The target is a BrxA/BrxB family bacilliredoxin from Bacteroidota, and the binder is a nanobody of 126 residues. Structures and binding outcomes alike are computed by a structure prediction model; no assay has measured any of them. Residues are numbered sequentially along each chain, not by an antibody scheme.

Target sequence: MEQSNLTKITQQPSYDAVYVQPMREELTAVGCKELLTPEDVDKALDRNDDKTILVVINSVCGCSAGSGRPGVMMALQNSSIPDELYTLFGGMEKDAIDWYRNKYLANHQTSSPHIALFRNGEPVAIFKRSDIDGHTAESIASQLVVIFNNECSNTGPSISAKDFENITQGKYGCYTDLGKDKN

Starting binder sequence: QVQLVESGGGLVQAGDSLRLSCAASGRTSSVTDQGWFRQALGKEREFVAVIKFVTDTTYYTDSVKGRFTISRDNAKNTVYLQMNSLKPEDTAVYYCARQRGYTPGENLREGDYDYWGQGTQVTVSS

In silico complex, binder last:
């Protein structure tokens, strides 16, 4: 694969920036940082330090809104969470998403929405669209918490319980230690 | 990267029991699914059983339900297949398989798995 200019924008967004902003904010409010360029993707994932890195491809679709984002938001309130938390927006930062998929998911089916955990540039877990669509946020959060408890050592929650309640307006419960207590 | 080694195969009589082991070495995710497949002479490789760590569930092909039990010893990084009430039609080469990384779902197809052992022969005579 020919290496592209990591700062060059070659693809236009599919959606109005104002329209998607609240969807981005659901994840940034719980501690995710946005990856906007291929360079941002490499800074997050081109590493060999044994840290665990969460990457979420956010999306306008109803399954992202109803299951994907809330599942991640709840799982990040667990006592063990990934060391670094990132998000990409499907249909918006297309060059960054293409670079992410081509370099870090070369041997995997790709989708939007998408949730993945990485260590040393390799996926430890991948939830594709079919693993999100048709599933509850609670089911996704449950699985993520088991994975986090077994693979991660950074201390959660990602934000305080008060801040989480305020951001979600009590819509989603506090899911500390949602997974099984066994590693 | 990951090496899977099966053991425990052999020649047995119908009605006997046999326990297969699959030891994994190398760098693996601790949360990945691991399963057993088998291939009888002249047939395609077929799913037998899977143990899923994240959801703490197991799945079996219909022909072995109630007779075979898959289990896992995480400390030894080993998965077992206990095969009871063996029948001549269980005769096959048994392969263990493991995912590179966790994916949700039942994972009942060869394509759901990345790492494969070399297989161990099980022969059940009548």
């Amino acid at each position: 694969m020919e290496q592209s200019n990591l700062t060059k924008i070659t693809q236009q967004p599919s959606y109005d920036a104002v329209y998607v902003q609240p969807m981005r904010e659901e994840l940034t409010a719980v501690g995710c940082k946005e990856l906007l360029t291929p360079e941002d993707v490499d800074k997050a994932l081109d590493r060999n330090d044994d840290k665990t890195i969460l990457v979420v491809i956010n999306s306008v679709c109803g399954c992202s809104a109803g299951s994907g984002r809330p599942g991640v938001m709840m799982a990040l309130q667990n006592s063990s969470i990934p060391d670094e938390l990132y998000t990409l927006f499907g249909g918006m930062e297309k060059d960054a998403i293409d670079w992410y998929r081509n370099k870090y998911l070369a041997n995997h089916q790709t989708s939007s929405p998408h949730i993945a955990l990485f260590r040393n540039g390799e996926p430890v877990a991948i939830f594709k669209r079919s693993d999100i669509d048709g599933h509850t946020a609670e089911s996704i959060a449950s699985q993520l918490v088991v994975i986090f408890n077994n693979e991660c050592s950074n201390t959660g929650p990602s934000i305080s319980a008060k801040d989480f309640e305020n951001i979600t307006q009590g819509k989603y419960g506090c899911y500390t230690d949602l997974g099984k207590d066994k590693n | 990267q990951v090496q899977l080694v099966e053991s425990g195969g052999g020649l047995v009589q119908a009605g006997d029991s046999l326990r297969l082991s699959c030891a994994a070495s190398g760098r693996t995710s601790s949360v990945t699914d691991q399963g057993w497949f088998r291939q009888a002479l002249g047939k395609e490789r077929e799913f037998v059983a899977v143990i899923k760590f994240v959801t703490d569930t197991t799945y079996y092909t219909d022909s072995v339900k109630g007779r075979f039990t898959i289990s896992r010893d995480n400390a030894k990084n080993t998965v077992y297949l206990q095969m009871n009430s063996l029948k001549p039609e269980d005769t096959a080469v048994y392969y263990c398989a493991r995912q590179r990384g966790y994916t949700p779902g039942e994972n009942l197809r060869e394509g759901d798995y990345d790492y494969w052992g070399q297989g161990t022969q099980v022969t059940v005579s009548s």

In the predicted complex, the starting design sits across two neighboring features of the target: the strand residues P123 to F127 and a helix that includes Q143, V146, I147, N150 and E151. CDR3 supplies the strand contacts. Binder Y102 pairs backbone to backbone with target V124 and I126, lays its ring against A125, F127 and I147, and hydrogen-bonds to Q143. Binder P104 sits against F127 and D131. The other two loops cover the helix: S29 and V31 in CDR1 reach its N150 and E151 end, while F53, V54 and T55 in CDR2 lie along Q143, V146 and N150.

Each design below is compared with the parent, the best design so far.

## Design 1: V31H/R100L

The first design changes two loops. V31, in CDR1, rests on target N150 and E151. R100, in CDR3, has no steady target contact. The swaps put a polar ring at 31 and an uncharged, greasy side chain at 100.

The design comes out far behind in the prediction, and the parent stays. The model no longer places either new residue with confidence, so there are no contacts to interpret, and the loss cannot be assigned to one swap.

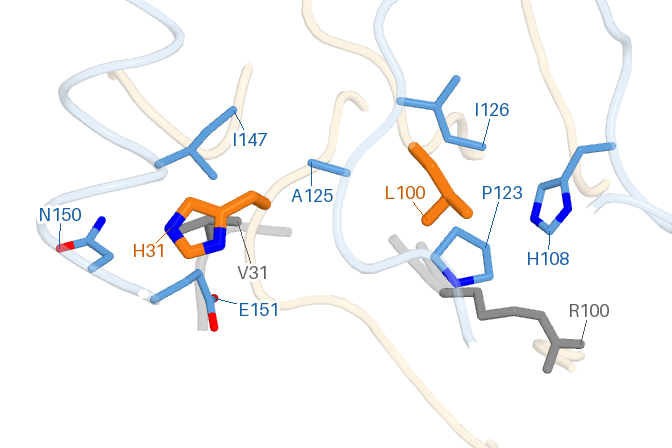
V31H/R100L, with the old side chains in gray, the new ones in orange and target residues including I147, N150 and E151 in blue. These views use one predicted model apiece and draw its polar contacts as dashes; only those that persist from model to model count as bonds in the text.

## Design 2: Q34N/F53V

Q34, at the end of CDR1, makes no steady contact with the target. F53, in CDR2, lies on helix residues V146 and N150. One swap shortens a polar side chain; the other trades an aromatic ring for a small aliphatic group.

This pair comes out ahead in the prediction, and both swaps are carried forward. N34 still has no steady target contact, and V53 only grazes V146. The contacts therefore do not explain the gain, and the pair leaves open which swap matters.

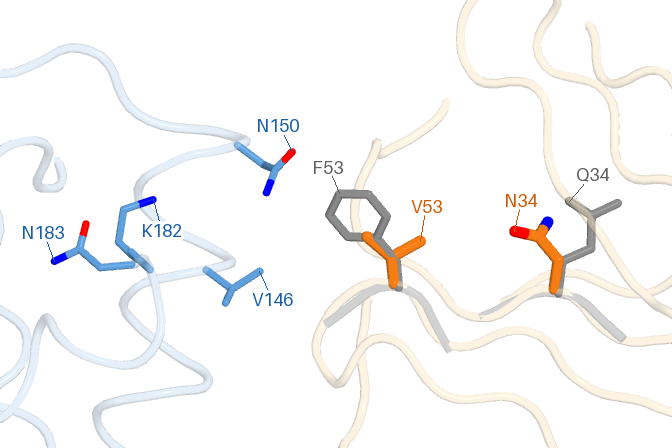
Q34N/F53V beside target residues V146, N150 and K182.

## Design 3: V31L

V31 now touches I147 as well as N150 and E151. Leucine is also aliphatic, but slightly larger.

The prediction puts this design far behind, so valine stays. L31 reaches the same three target residues, yet neighboring S30 loses its hydrogen bonds to E151, one from its backbone and one from its side chain. The extra bulk may disturb the loop around it, at the expense of those bonds.

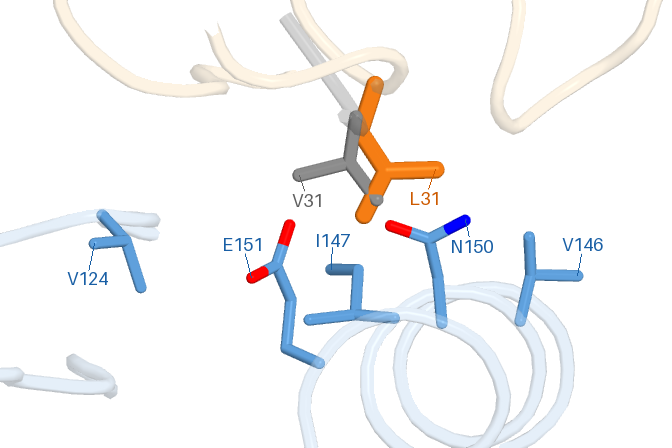
V31L against target residues I147, N150 and E151.

## Design 4: G101F

G101, in CDR3, lightly touches target P123 and V124. Phenylalanine gives this position a large aromatic side chain where there was none.

The result is a predicted gain, and F101 joins the parent. The new ring covers P123, V124 and I126, and S30 picks up a hydrogen bond to N150. The likely reason is the added nonpolar surface against a largely nonpolar stretch of strand.

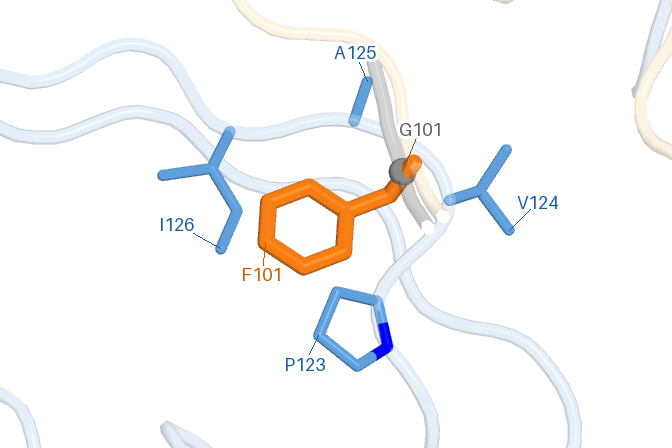
G101F over target residues P123, V124 and I126.

## Design 5: V31D/Y102E

Both swaps introduce an acid. V31 sits on I147, N150 and E151. Y102 holds the center of the CDR3 contact, with its backbone paired to V124 and I126, its ring on A125, F127 and I147, and a hydrogen bond to Q143.

The design falls far behind in the prediction and is dropped. Neither acid is placed with confidence. Charge is a poor match for the nonpolar residues that Y102 covers, and D31 would bring a negative charge near E151, but this pair cannot separate the two effects.

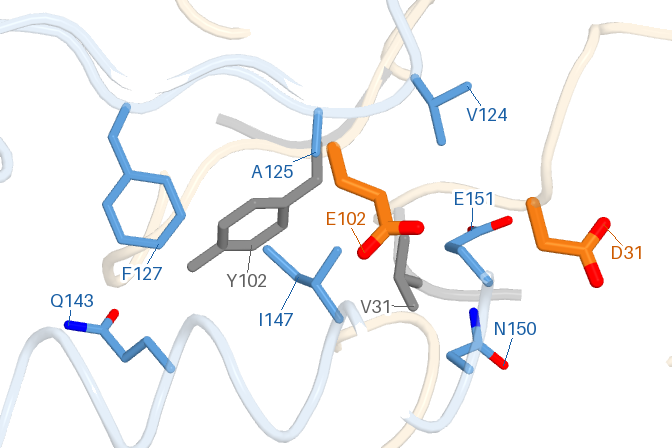
V31D/Y102E near target residues A125, F127, I147 and E151.

## Design 6: S30D/F101Y

S30, in CDR1, hydrogen-bonds to N150. F101 covers P123, V124 and I126. Here the serine becomes an acid and the phenylalanine gains a hydroxyl.

The prediction shows no real difference, so the parent is kept. Y101 covers the same strand residues as before, while D30 loses the hydrogen bond and only skims N150 and E151. The ring at 101 seems to matter more than its hydroxyl, though a small effect from one swap could be masking the other.

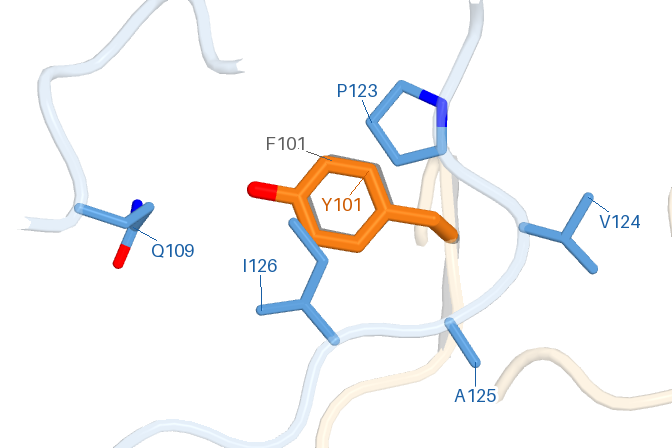
F101Y, from the S30D/F101Y design, over target residues P123, V124 and I126.

## Design 7: Y102F

This single swap removes the hydroxyl from Y102, the residue that pairs with V124 and I126, covers A125, F127 and I147, and hydrogen-bonds to Q143.

The design ranks level with the parent, which remains unchanged. F102 keeps the backbone pairing and all the ring contacts. The bond to Q143 goes, as does the one from S30 to N150. The aromatic ring and backbone pairing probably carry most of this residue's predicted value.

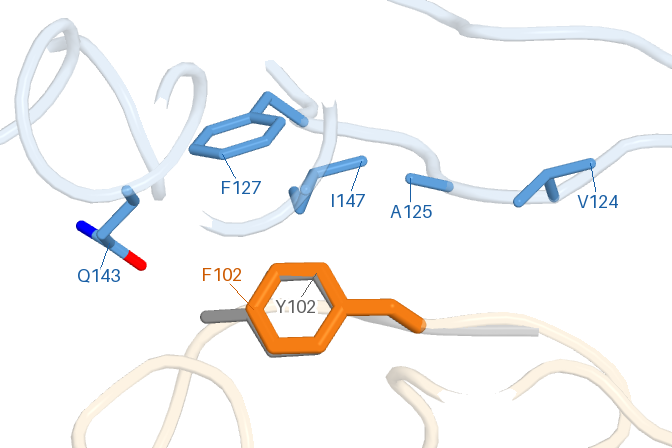
Y102F among target residues V124, A125, F127, Q143 and I147.

## Design 8: V31Y/V54F

Two valines become aromatic. V31 touches I147, N150 and E151; V54, in CDR2, touches Q143, V146 and I147.

The pair comes out behind in the prediction, and neither swap is kept. Y31 holds on to E151 alone, while F54 moves onto V146, I147 and N150. The whole pose shifts, and with it go the S29 bond to E151, the S30 bond to N150 and the Y102 contact with F127. Two larger side chains may be too much for this snug stretch of helix.

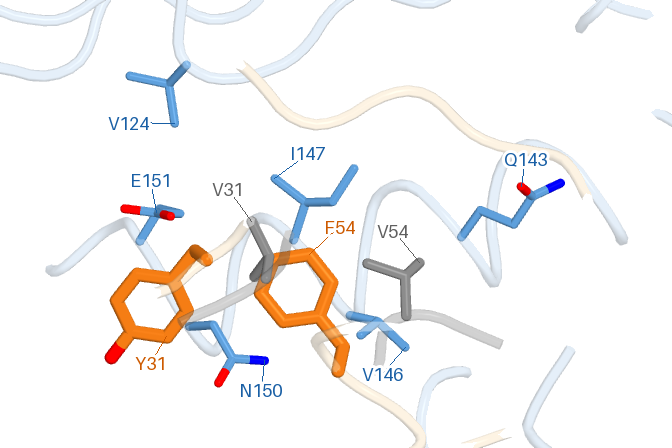
V31Y/V54F along target residues Q143, V146, I147, N150 and E151.

## Design 9: P104V

P104, in CDR3, sits on target F127 and D131. Valine is similar in size and also nonpolar, but lacks proline's ring.

The prediction drops sharply, and proline stays. V104 still touches F127 and D131 and adds Q143, while Y102 gains hydrogen bonds to N150 and E151. On the other side, S29 and S30 lose their bonds to the helix and V31 leaves N150. The CDR1 losses may contribute, but the contacts do not fully explain so large a drop.

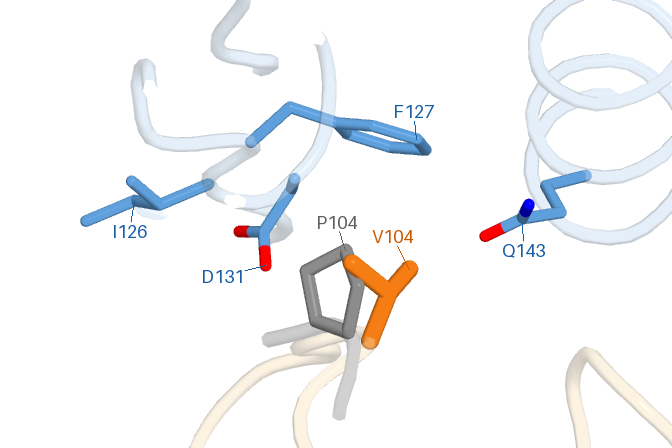
P104V near target residues F127, D131 and Q143.

## Design 10: S30R

S30 hydrogen-bonds to N150. Arginine is much longer and positively charged.

The design comes out even with the parent, which is retained. R30 lies on N150, its side chain bonds to that residue's backbone, and its own backbone bonds to E151. These added contacts bring no predicted gain, perhaps because this position lies where a polar side chain of either size can be accommodated.

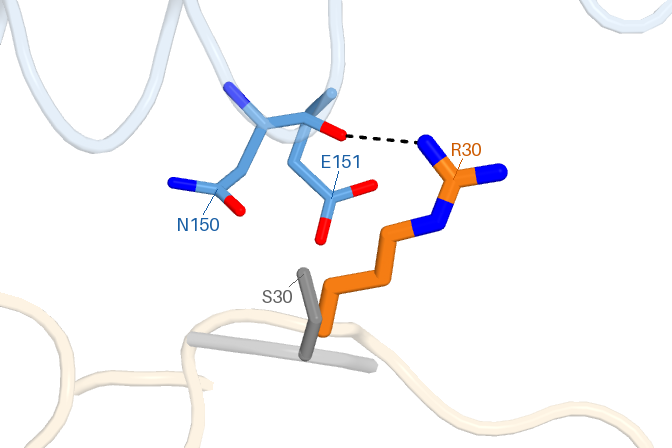
S30R beside target residues N150 and E151.

## Design 11: V53F

V53, in CDR2, only brushes V146. This swap restores the phenylalanine of the starting design, now alongside N34 and F101.

It comes out ahead in the prediction, and F53 is carried forward. The ring again covers V146 and N150, so the likely benefit is more nonpolar contact with the helix. It also suggests that F53V was not the helpful half of the earlier Q34N/F53V pair, although F101 has arrived since then.

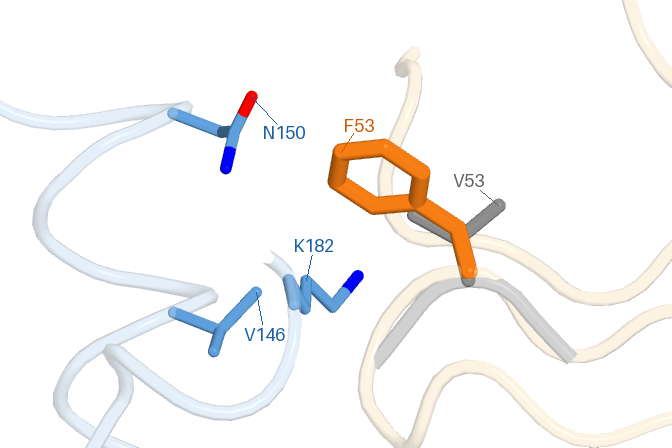
V53F over target residues V146 and N150.

## Design 12: S30W/V54A

S30 hydrogen-bonds to N150, and V54 touches Q143, V146 and I147. The first becomes a bulky aromatic, the second a smaller aliphatic residue.

The outcome is a large predicted loss, and the parent stands. W30 just grazes E151, A54 no longer reaches I147, and neighboring T55 loses Q143. Too much bulk at one position and too little at the other would both fit, but the pair does not separate them.

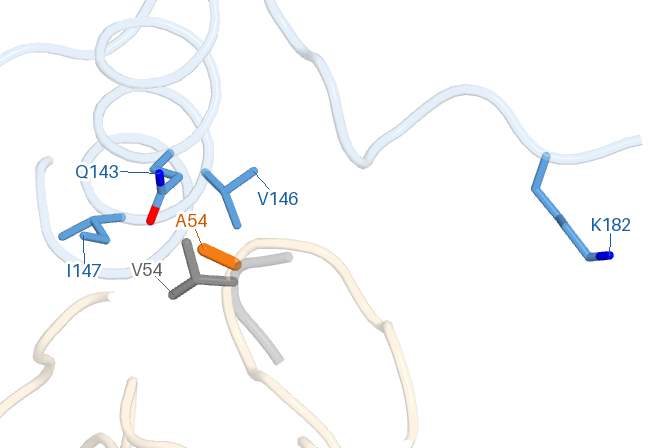
V54A, from the S30W/V54A design, near target residues Q143, V146 and I147.

## Design 13: Y102E

The acid at 102 is now tried alone. Y102 still pairs with V124 and I126, covers A125, F127 and I147, and bonds to Q143.

The design lands far behind in the prediction, and tyrosine stays. Again the model gives no confident placement. A charged side chain in place of an aromatic ring is a likely cause, given the nonpolar surroundings.

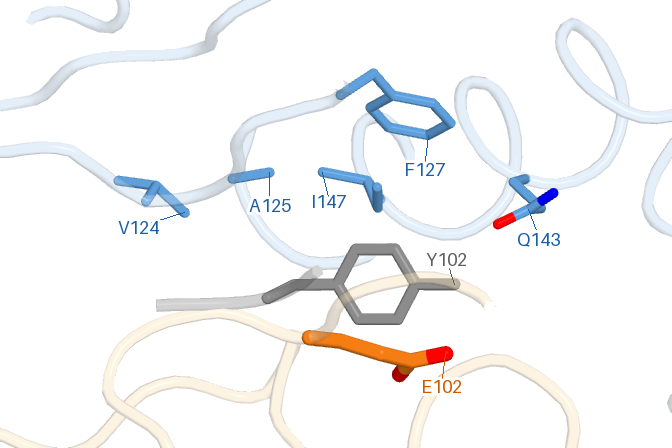
Y102E, laid onto the earlier design's pose, with target residues A125, F127, Q143 and I147.

## Design 14: T55R/F101W

T55, in CDR2, rests on Q143. F101 now covers H108 as well as P123, V124 and I126. The swaps bring in a long, charged side chain and a larger aromatic one.

This pair ranks far behind in the prediction and is set aside. W101 keeps every contact of F101. R55 skims S142, V146 and D181, and neighboring V54 loses Q143, V146 and I147. The damage appears on the CDR2 side, which points to the bulk of R55, but W101 is not cleared by this test.

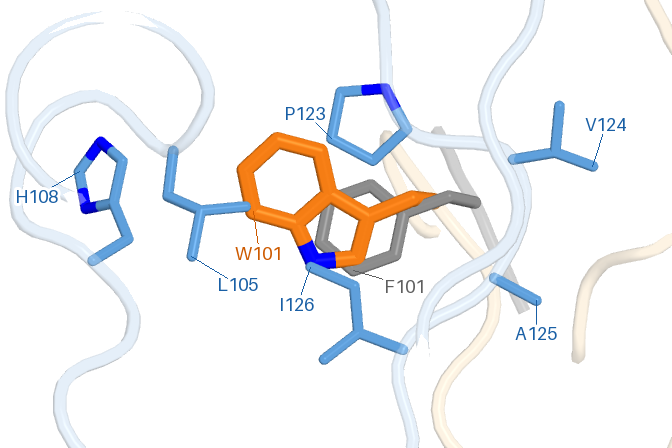
F101W, from the T55R/F101W design, over target residues H108, P123, V124 and I126.

## Design 15: Y102F/P104S

Y102 has the same contacts as before, and P104 sits on F127 and D131. One swap removes a hydroxyl; the other replaces proline with a small polar residue.

The prediction is far worse, and neither swap is adopted. F102 keeps its pairing and ring contacts, and S104 keeps F127 and D131 while adding a hydrogen bond to D131. The contacts do not account for the loss. Since Y102F alone was level in an earlier parent, suspicion falls on P104S.

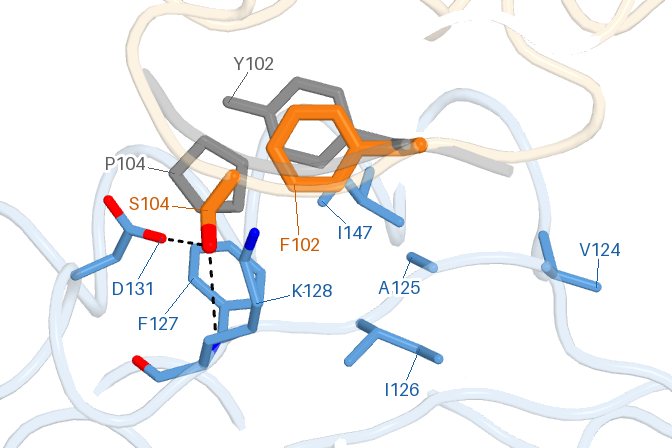
Y102F/P104S near target residues V124, F127, D131 and I147.

## Design 16: V31N/P104Y

V31 touches I147, N150 and E151; P104 touches F127 and D131. Asparagine is polar, and tyrosine is much larger than proline.

Another large predicted loss follows, and the parent is unchanged. N31 only skims N150 and E151. Y104 leaves F127 for D131, H135 and Q143, with a hydrogen bond to H135, and T55 loses Q143. Less nonpolar contact at both positions is a plausible reason, with the shares unknown.

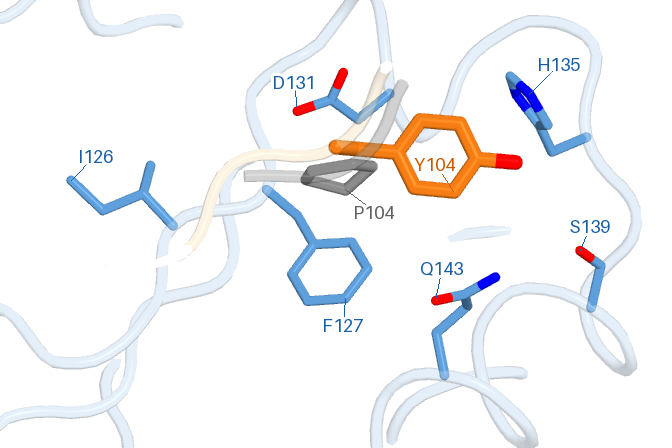
P104Y, from the V31N/P104Y design, near target residues F127, D131, H135 and Q143.

## Design 17: R100F

R100, without a steady contact in the starting design, now forms a salt bridge with target E122. Phenylalanine removes the charge.

The design comes out far behind in the prediction, so arginine remains. F100 barely meets P123, and F53 loses V146 and N150. Losing the opposite-charge pairing with E122 is the likeliest direct cost.

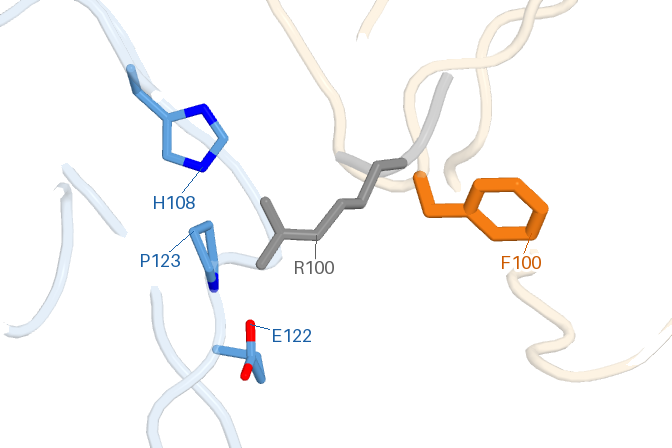
R100F near target residues H108, E122 and P123.

## The final design

The overall best is the parent left by V53F. It differs from the starting design by Q34N and G101F, and is predicted to be far better.

Final binder sequence: QVQLVESGGGLVQAGDSLRLSCAASGRTSSVTDNGWFRQALGKEREFVAVIKFVTDTTYYTDSVKGRFTISRDNAKNTVYLQMNSLKPEDTAVYYCARQRFYTPGENLREGDYDYWGQGTQVTVSS

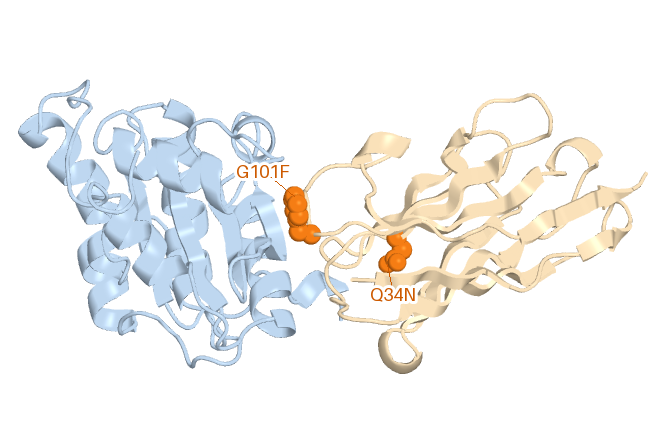
The whole final complex, with the target in pale blue, the binder in pale orange and the side chains that differ from the start as orange spheres.

## What this target wants from a binder

The predictions favor a CDR3 that covers the strand with aromatic side chains. Position 102 needs a ring: phenylalanine matches tyrosine, while glutamate fails even alone. Position 101 gains from phenylalanine over glycine, and tyrosine appears to serve as well; tryptophan was tried only beside T55R, so it remains in doubt. Position 100 favors arginine, facing E122. Position 104 favors proline: valine fails alone, and serine and tyrosine fail in pairs, for reasons the contacts leave unclear.

Against the helix, the fit looks tighter. Position 31 favors valine, since even leucine falls far behind, and polar, acidic or aromatic replacements all sit in losing pairs. Position 53 favors phenylalanine over valine in the later parent. Valine at 54 and threonine at 55 are the safer choices, though their replacements were never tested alone. Position 30 tolerates arginine and probably aspartate, but tryptophan there is suspect. Asparagine at 34 may help without touching the target, which remains unproven.

The things to avoid are acids against the nonpolar strand, extra bulk along the helix, and trust in added contacts alone: several designs gained hydrogen bonds and still came out behind in the prediction.